The target is a putative 4-hydroxy-4-methyl-2-oxoglutarate aldolase.

Target sequence: MSQAITLERLAALDTNTVSDALDFLGLPGATYGLCPLWDCPKIVGRASTIQLGPKTDAKPAVHLISPVIDAVVTDDRVLVIAGGADGISCWGDILANAARVKSVRGSVIDGLSRDIEGSESIGYPVYGRGVTMISARNRVIQIDSGKPVQMAGVTVHEDDYVIADRCGAVFVPAARIEEVLDLGERIAKRQDGMVAAVRSGRSVAEVMHDKEFEAINSK

Starting nanobody, numbered sequentially along its chain: QVQLVESGGGLVQAGGSLRLSCAASGRNVAYYSLAWFRRAPGKEREFVAAIQWSGVKTYYTDSVKGRFTISRDHAKNTVSLQMNSLRPEDTAVYYCAASFLGIVTKEKATSWGQGTRVTVSA

Computed backbone of the complex, before any changes:
């Protein structure tokens, strides 16, 4: 029930299991193409959403992403950054250091990052579509924060749950997190049993049976 | 669940130094904030120092501030307490404690070590 307990439960799963739970529940949330940009640790947390867009002449620029970082007061945030432009970075060394000082858990970007060695050297996890050296300066601005964003075709709201690991990023609606965790834990337990059975010498064909996932869902 | 094992306790004369270590193991141990508590003879367990899971924020009880330093080695999943300028009133069993995220308090701790004894002779 507590926020810390919920995040601890999520951290005990992986993106594969959470994706399977979402699938059984008929919920979106799994993405592809949002990968670790260095040998990142797994992250779990609550989304702080940021919408980027192209620079225009008509509007004073809001500092890219930095106001969101400055406003962080808890240690469970993951920055969820949408609207990166092809070939243009929207994350780098200065932002990673600022986020680290605020105990931000990491960044998941529908876009590109520069300064990967800088992020890696301080252990700041960055997930995204790839890397570039080309600066956002004069090209990309922050449009909004705290509003719903699109991440690789998935709608993410402020405070939605985030899990990211080597297989990518998965988002879970805040209102459905307990349901997803309950099912995910059953799926993970079943998978552990299947792996143990294969390791003990059982036929993989027998162990890989769709009915076992259906039994987890029961009904 | 994390398991915590303390080490580094012993006998030291007043004014001396000791370094305590707490080895943390288990699933997702990197997400656990860690702290040191101590229990002096005849007293209740009291907070000494805490370090956030990220390593960014540290906290100290007033009586040890400036003398004790808590630090964390993320690669080894250990937390250390460097205790300098030790006083006889620092004599206690020192316990490592953990909670998931946040700052460890006695009420929020979900895991405790068995403790390591520190004796500071006059």
């Amino acid at each position: 029930m507590s926020q810390a307990i919920t995040l601890e439960r999520l951290a005990a799963l992986d993106t594969n299991t959470v994706s399977d739970a979402l699938d059984f529940l008929g919920l979106p949330g799994a993405t592809y193409g949002l990968c670790p940009l260095w040998d990142c640790p797994k992250i779990v947390g609550r989304a702080s959403t940021i919408q980027l867009g192209p620079k225009t002449d008509a509007k004073p620029a809001v500092h890219l992403i930095s106001p969101v970082i400055d406003a962080v007061v808890t240690d469970d945030r993951v920055l969820v950054i949408a609207g990166g432009a092809d070939g243009i970075s929207c994350w780098g060394d200065i932002l990673a250091n600022a986020a680290r000082v605020k105990s931000v858990r990491g960044s998941v970007i529908d876009g590109l990052s520069r300064d990967i060695e800088g992020s890696e050297s301080i252990g700041y996890p960055v997930y995204g579509r790839g890397v570039t050296m080309i600066s956002a300066r004069n090209r990309v601005i922050q449009i909004d924060s705290g509003k719903p964003v699109q991440m690789a075709g998935v709608t993410v709201h402020e405070d939605d749950y985030v899990i990211a690991d080597r297989c990518g990023a998965v988002f879970v609606p805040a209102a459905r997190i307990e349901e997803v965790l309950d099912l995910g834990e059953r799926i993970a337990k079943r998978q552990d049993g299947m792996v143990a059975a294969v390791r003990s010498g059982r036929s993989v064909a027998e162990v890989m049976h769709d009915k076992e996932f259906e039994a987890i869902n029961s009904k | 669940q994390v398991q915590l094992v303390e080490s580094g306790g012993g006998l030291v004369q007043a004014g001396g130094s000791l370094r305590l270590s707490c080895a943390a193991s288990g699933r997702n141990v990197a997400y656990y904030s860690l702290a040191w508590f101590r229990r002096a003879p005849g007293k209740e367990r009291e907070f000494v120092a805490a370090i956030q899971w990220s390593g960014v924020k540290t906290y100290y009880t007033d009586s040890v501030k400036g003398r004790f330093t808590i630090s964390r080695d993320h690669a080894k999943n250990t937390v250390s307490l460097q205790m300098n300028s030790l006083r006889p009133e620092d004599t206690a069993v020192y316990y490592c404690a953990a909670s998931f995220l946040g700052i460890v308090t006695k009420e929020k701790a979900t895991s405790w070590g068995q403790g390591t004894r520190v004796t500071v002779s006059a």

All structures here are computed models of the two proteins together, and all outcomes are predictions, not measurements.

Trial 1 swaps glutamine 52 to asparagine and glycine 102 to arginine in the starting nanobody, the initial reference. Predicted affinity decreases sharply. In the reference, Gln52 of CDR2 hydrogen-bonds to target Asp75 and Ser103, and the backbone of Gly102 in CDR3 also bonds to Asp75. One swap shortens a side chain near that aspartate and the other adds a long one, but the variant cannot be placed reliably on the target, so the cause is unclear.

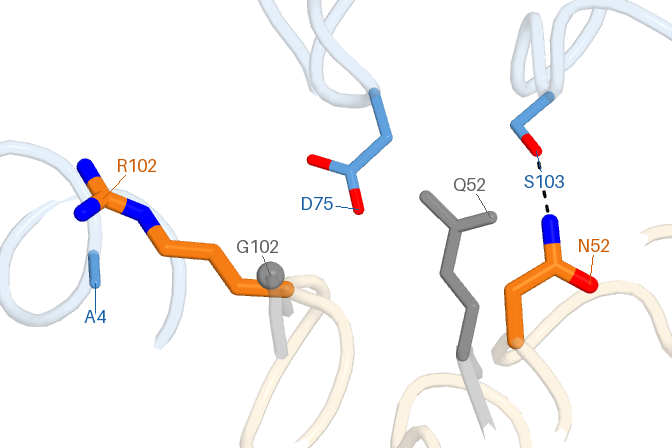
Glutamine 52 to asparagine and glycine 102 to arginine, with old side chains in gray, new ones in orange, and target Ala4, Asp75 and Ser103 in blue. Dashes in these pictures mark polar contacts in a single prediction; only those that persist from model to model count as bonds in the text.

Trial 2 changes arginine 27 to serine, tyrosine 32 to tryptophan and phenylalanine 100 to glutamate, and the predicted effect is strongly negative. Tyr32 of CDR1 hydrogen-bonds to target Glu8 in the reference, while Phe100 of CDR3 lies against Leu7, Glu8 and Ala11 of that target helix. The variant has no dependable pose. A glutamate plausibly suits neither the nonpolar surface nor the neighboring acid, though the other swaps may contribute.

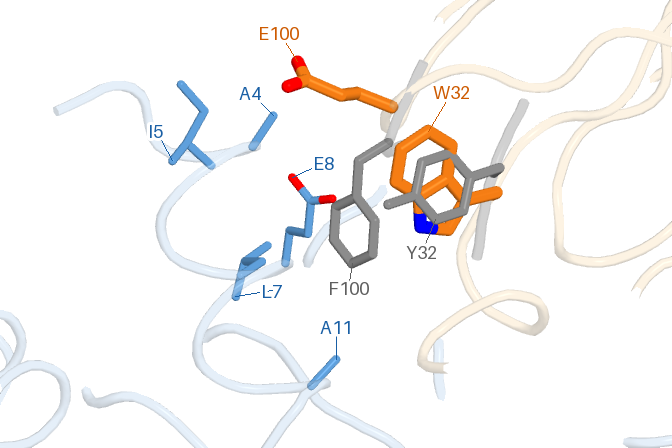
Phenylalanine 100 to glutamate and tyrosine 32 to tryptophan, near target Leu7, Glu8 and Ala11.

In trial 3, asparagine 28 to arginine, tyrosine 32 to lysine and tryptophan 53 to glutamine are together predicted to be very harmful. The reference's Asn28, in CDR1, bonds to the backbone of target Ala11. Its Trp53, in CDR2, covers target Asp75, Ser103 and Arg105 and bonds to the aspartate. Trading two rings for flexible polar chains may cost packing, but the modelled complex is too uncertain to confirm this.

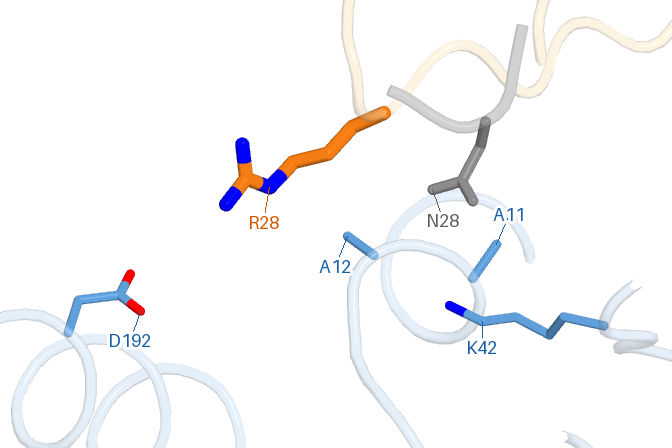
Asparagine 28 to arginine, overlaid on the reference pose, with target Ala11, Ala12, Lys42 and Asp192.

Trial 4 combines asparagine 28 to aspartate, tyrosine 31 to histidine and leucine 101 to phenylalanine. The modelled interface deteriorates. In the reference, Tyr31 of CDR1 bonds to the target backbone at Lys42 and Ile43, and Leu101 of CDR3 fits among target Leu7, Asp76 and Arg105. Phenylalanine could crowd that site, and aspartate lacks the hydrogen-bond donor of binder Asn28. With no trustworthy pose, both explanations remain guesses.

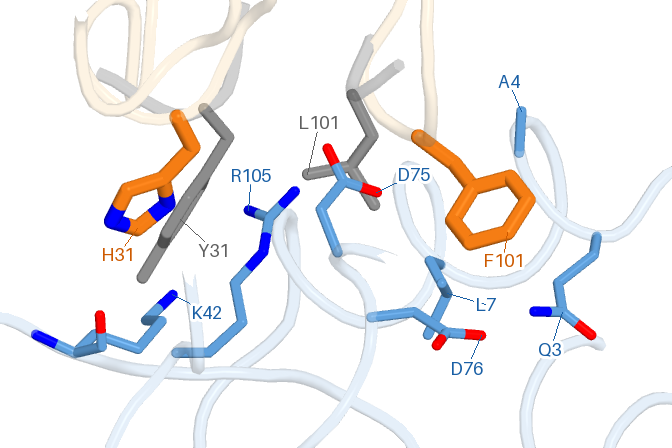
Leucine 101 to phenylalanine and tyrosine 31 to histidine, with target residues including Leu7, Lys42, Asp76 and Arg105.

Trial 5, tryptophan 53 to arginine with glycine 102 to arginine, is predicted to diminish binding greatly. Both positions contact target Asp75 in the reference, so positive charges might seem suitable, yet no clear binding mode emerges. Binder Trp53 also rests on target Arg105, where an arginine could replace broad ring contact with repulsion.

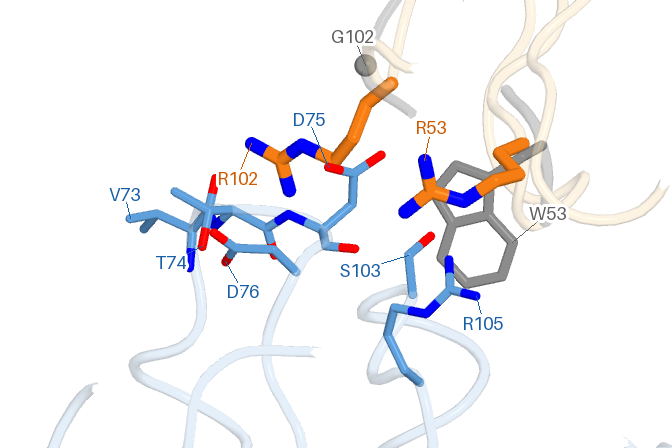
Tryptophan 53 to arginine and glycine 102 to arginine, overlaid on the reference pose near target Asp75, Ser103 and Arg105.

Trial 6 takes tyrosine 31 to tryptophan and serine 54 to glycine. Predicted affinity decreases steeply. The reference's Ser54, in CDR2, bonds to target Ser103 through its hydroxyl and to target Arg100 through its backbone. The swaps remove the hydroxyls at both binder positions and enlarge the ring at 31. Either change could matter, and the variant's placement is unresolved.

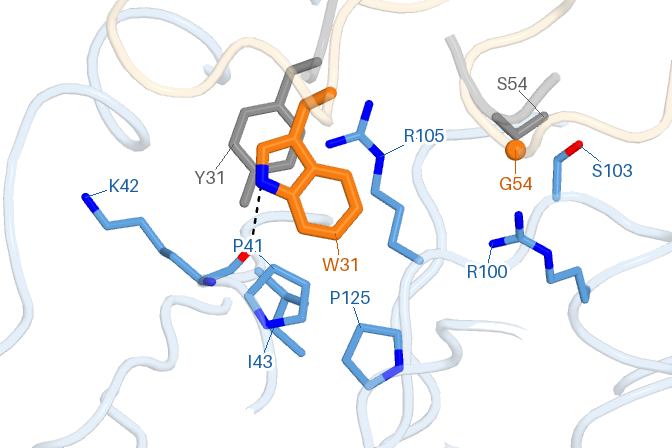
Tyrosine 31 to tryptophan and serine 54 to glycine, near target Lys42, Ile43, Arg100 and Ser103.

Trial 7 changes alanine 30 to aspartate, glutamine 52 to asparagine and serine 54 to asparagine. The modelled interface improves greatly, and this variant becomes the reference. Binder Asn52 keeps the bonds to target Asp75 and Ser103 and now packs against the aspartate. Binder Asn54 bonds to the backbone of target Arg100 and both bonds to and touches Ser103. Nearby, binder Trp53 trades its bond to Asp75 for one to the Ser103 backbone, and binder Lys57 gains a salt bridge with Asp75.

Short amides appear to fit this polar patch, but no single swap can take the credit, and binder Asp30 makes no lasting contact. Asn52 also features in trial 1, so it is at least tolerated in different company.

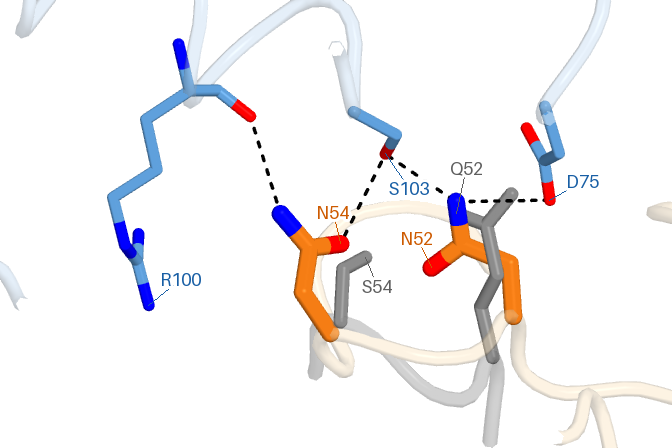
Serine 54 to asparagine and glutamine 52 to asparagine, with target Asp75, Arg100 and Ser103.

Trial 8 pairs asparagine 28 to aspartate with tyrosine 31 to tryptophan, and is predicted to be very harmful. In the reference these side chains bond to the target backbone at Ala11 and Lys42, respectively. The variant yields no credible pose. Each swap has now appeared in two poorer variants, which casts suspicion on an acid at 28 and extra bulk at 31 without isolating either.

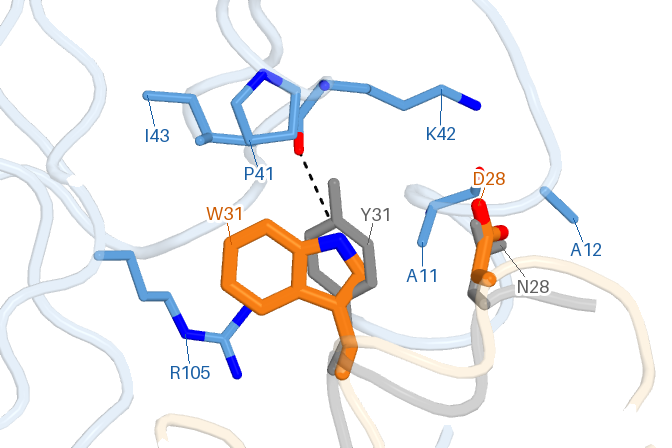
Tyrosine 31 to tryptophan and asparagine 28 to aspartate, near target Ala11, Lys42 and Arg105.

Trial 9, tyrosine 31 to serine with glycine 102 to arginine, is predicted to boost binding, and both swaps enter the reference. Binder Ser31 gives up the contacts with target Lys42 but retains a backbone bond to target Arg105, so the ring seems dispensable. Binder Arg102 forms a salt bridge with target Asp75 and bonds to the backbone of target Val73.

Partners shift around these sites. The binder's Asn52 and Lys57 lose their bonds to Asp75, and its Thr110 replaces Tyr32 in bonding to target Glu8. Arg102 was also present in trials 1 and 5, so a swap cannot be judged from a poor combination alone.

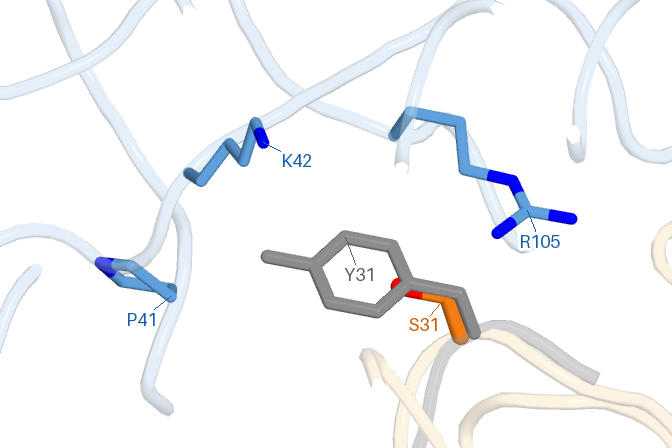
Tyrosine 31 to serine, with target Pro41, Lys42 and Arg105.

Trial 10 swaps asparagine 54 to aspartate and phenylalanine 100 to leucine, with a strongly negative predicted effect. The reference's Phe100 touches target Leu7, Glu8, Ala11, Val44 and Arg105, a site that leucine may fill less well. Aspartate, unlike binder Asn54, has no side-chain donor for the backbone of target Arg100. These are chemical inferences, since the variant has no reliable placement.

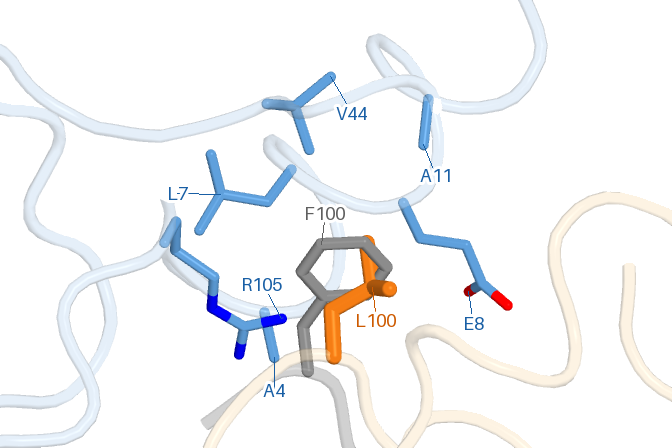
Phenylalanine 100 to leucine, among target Leu7, Glu8, Ala11, Val44 and Arg105.

Trial 11 changes asparagine 28 to leucine and asparagine 54 to leucine. The modelled interface deteriorates severely. Binder Leu28 still touches target Ala11, and Leu54 lies against target Arg100 and Ser103, but the hydrogen bonds of both amides disappear. Binder Val56 also loses contact with target Val101. Because leucine is roughly the size of asparagine, the result suggests that polar bonding matters at one or both positions.

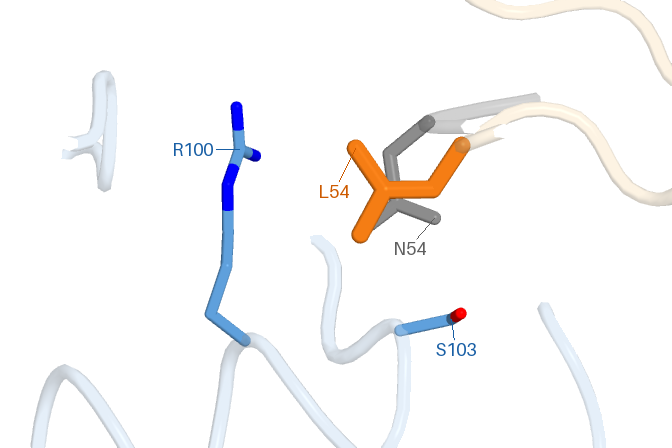
Asparagine 54 to leucine, with target Arg100 and Ser103.

Trial 12 takes valine 104 to arginine and lysine 108 to glutamate, both in CDR3. Predicted affinity increases, making this the reference. Neither position contacts the target consistently, before or after. Elsewhere, target Asp75 regains its hydrogen bond with binder Asn52 and its salt bridge with Lys57, and picks up contact with binder Leu101. An indirect effect on loop shape is possible, but the contacts do not show how the gain arises.

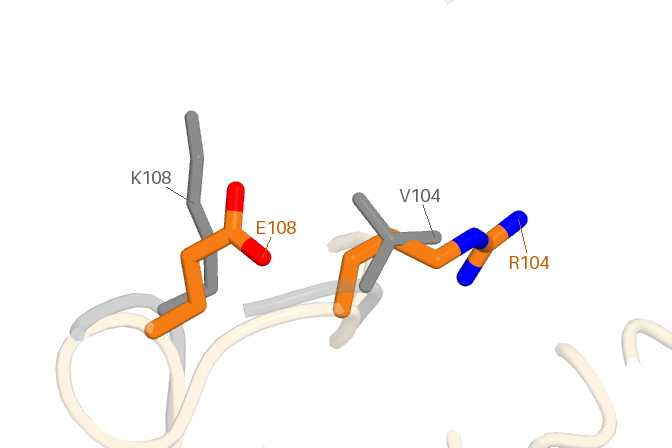
Lysine 108 to glutamate and valine 104 to arginine, with no target residue near enough to draw.

In trial 13, tryptophan 53 to asparagine and phenylalanine 100 to tyrosine are predicted to diminish binding. Binder Tyr100 keeps most of the ring's contacts and adds a bond to the backbone of target Val44, though it leaves Ala11. Binder Asn53 only grazes target Arg105, where tryptophan also covered Asp75 and Ser103, and the flanking Asn52 and Asn54 lose bonds to those residues. The missing indole looks the likelier cause, although the swaps are not tested separately.

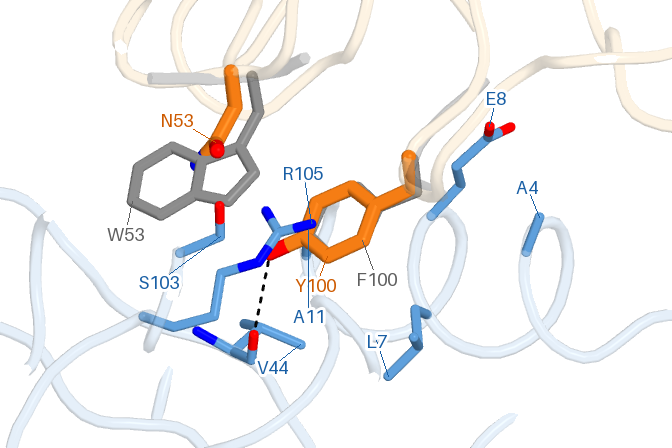
Phenylalanine 100 to tyrosine and tryptophan 53 to asparagine, near target Leu7, Glu8, Val44, Ser103 and Arg105.

Trial 14 combines arginine 27 to leucine with asparagine 54 to proline, and predicted affinity decreases sharply. The reference's Arg27, in CDR1, touches target Ala12 and bonds to its backbone, whereas leucine holds no contact. Binder Pro54 rests on target Arg100 without the amide's hydrogen bonds, and may also constrain CDR2. The binder's Asn28 and Ser31 lose their bonds to target Ala11 and Arg105, and new bonds from its Lys57 and Arg102 apparently do not compensate.

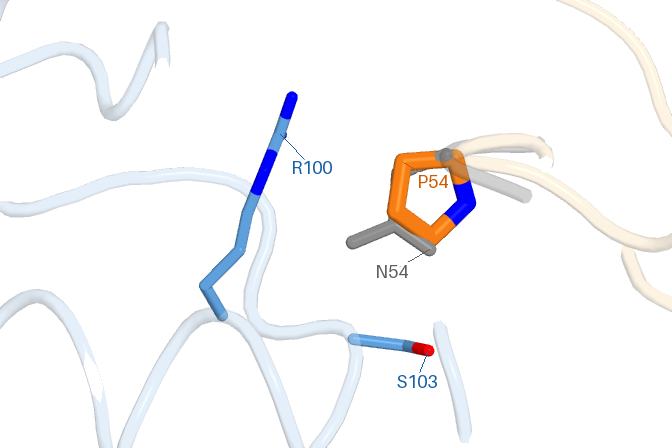
Asparagine 54 to proline, with target Arg100 and Ser103.

The best design overall comes from trial 12 and carries Asp30, Ser31, Asn52, Asn54, Arg102, Arg104 and Glu108. Its complex is modelled with confidence, and its predicted binding is far better than that of the starting nanobody.

Final sequence: QVQLVESGGGLVQAGGSLRLSCAASGRNVDSYSLAWFRRAPGKEREFVAAINWNGVKTYYTDSVKGRFTISRDHAKNTVSLQMNSLRPEDTAVYYCAASFLRIRTKEEATSWGQGTRVTVSA

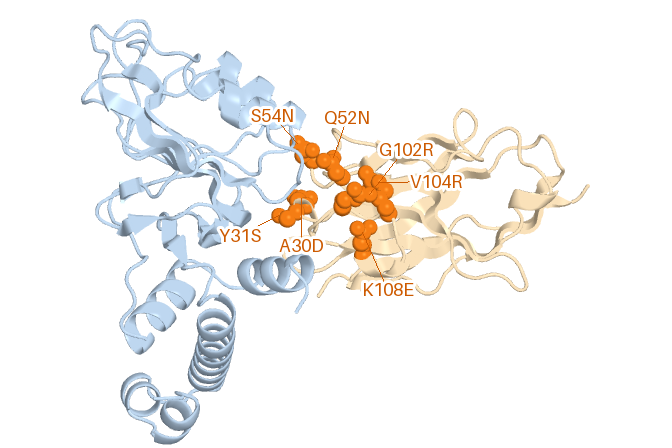
The whole final complex, with the target in pale blue, the binder in pale orange and side chains that differ from the start as orange spheres.

Against this target, the predictions favor a nonpolar anchor surrounded by hydrogen bonds. Binder Phe100 and Leu101 supply a ring and an aliphatic chain for the target helix around Leu7, while binder Trp53 spreads a large aromatic face over target Asp75, Ser103 and Arg105. Short amides at binder positions 52 and 54, helped by the positive Lys57, suit the polar surface at target Asp75, Arg100 and Ser103. The binder's Arg27 and Asn28 offer donors to the target backbone at Ala12 and Ala11, and its Tyr32 and Thr110 meet target Glu8.

A small serine at binder position 31 is favored together with Arg102, although that arginine's salt bridge is not a steady feature of the final model. Arg104 and Glu108 are favored as a pair without direct contact. The predictions argue against giving up the rings at binder positions 53 and 100, replacing the amides at 28 and 54 with acidic or nonpolar side chains, and placing tryptophan at 31. All of these preferences are inferred from swaps made in combination.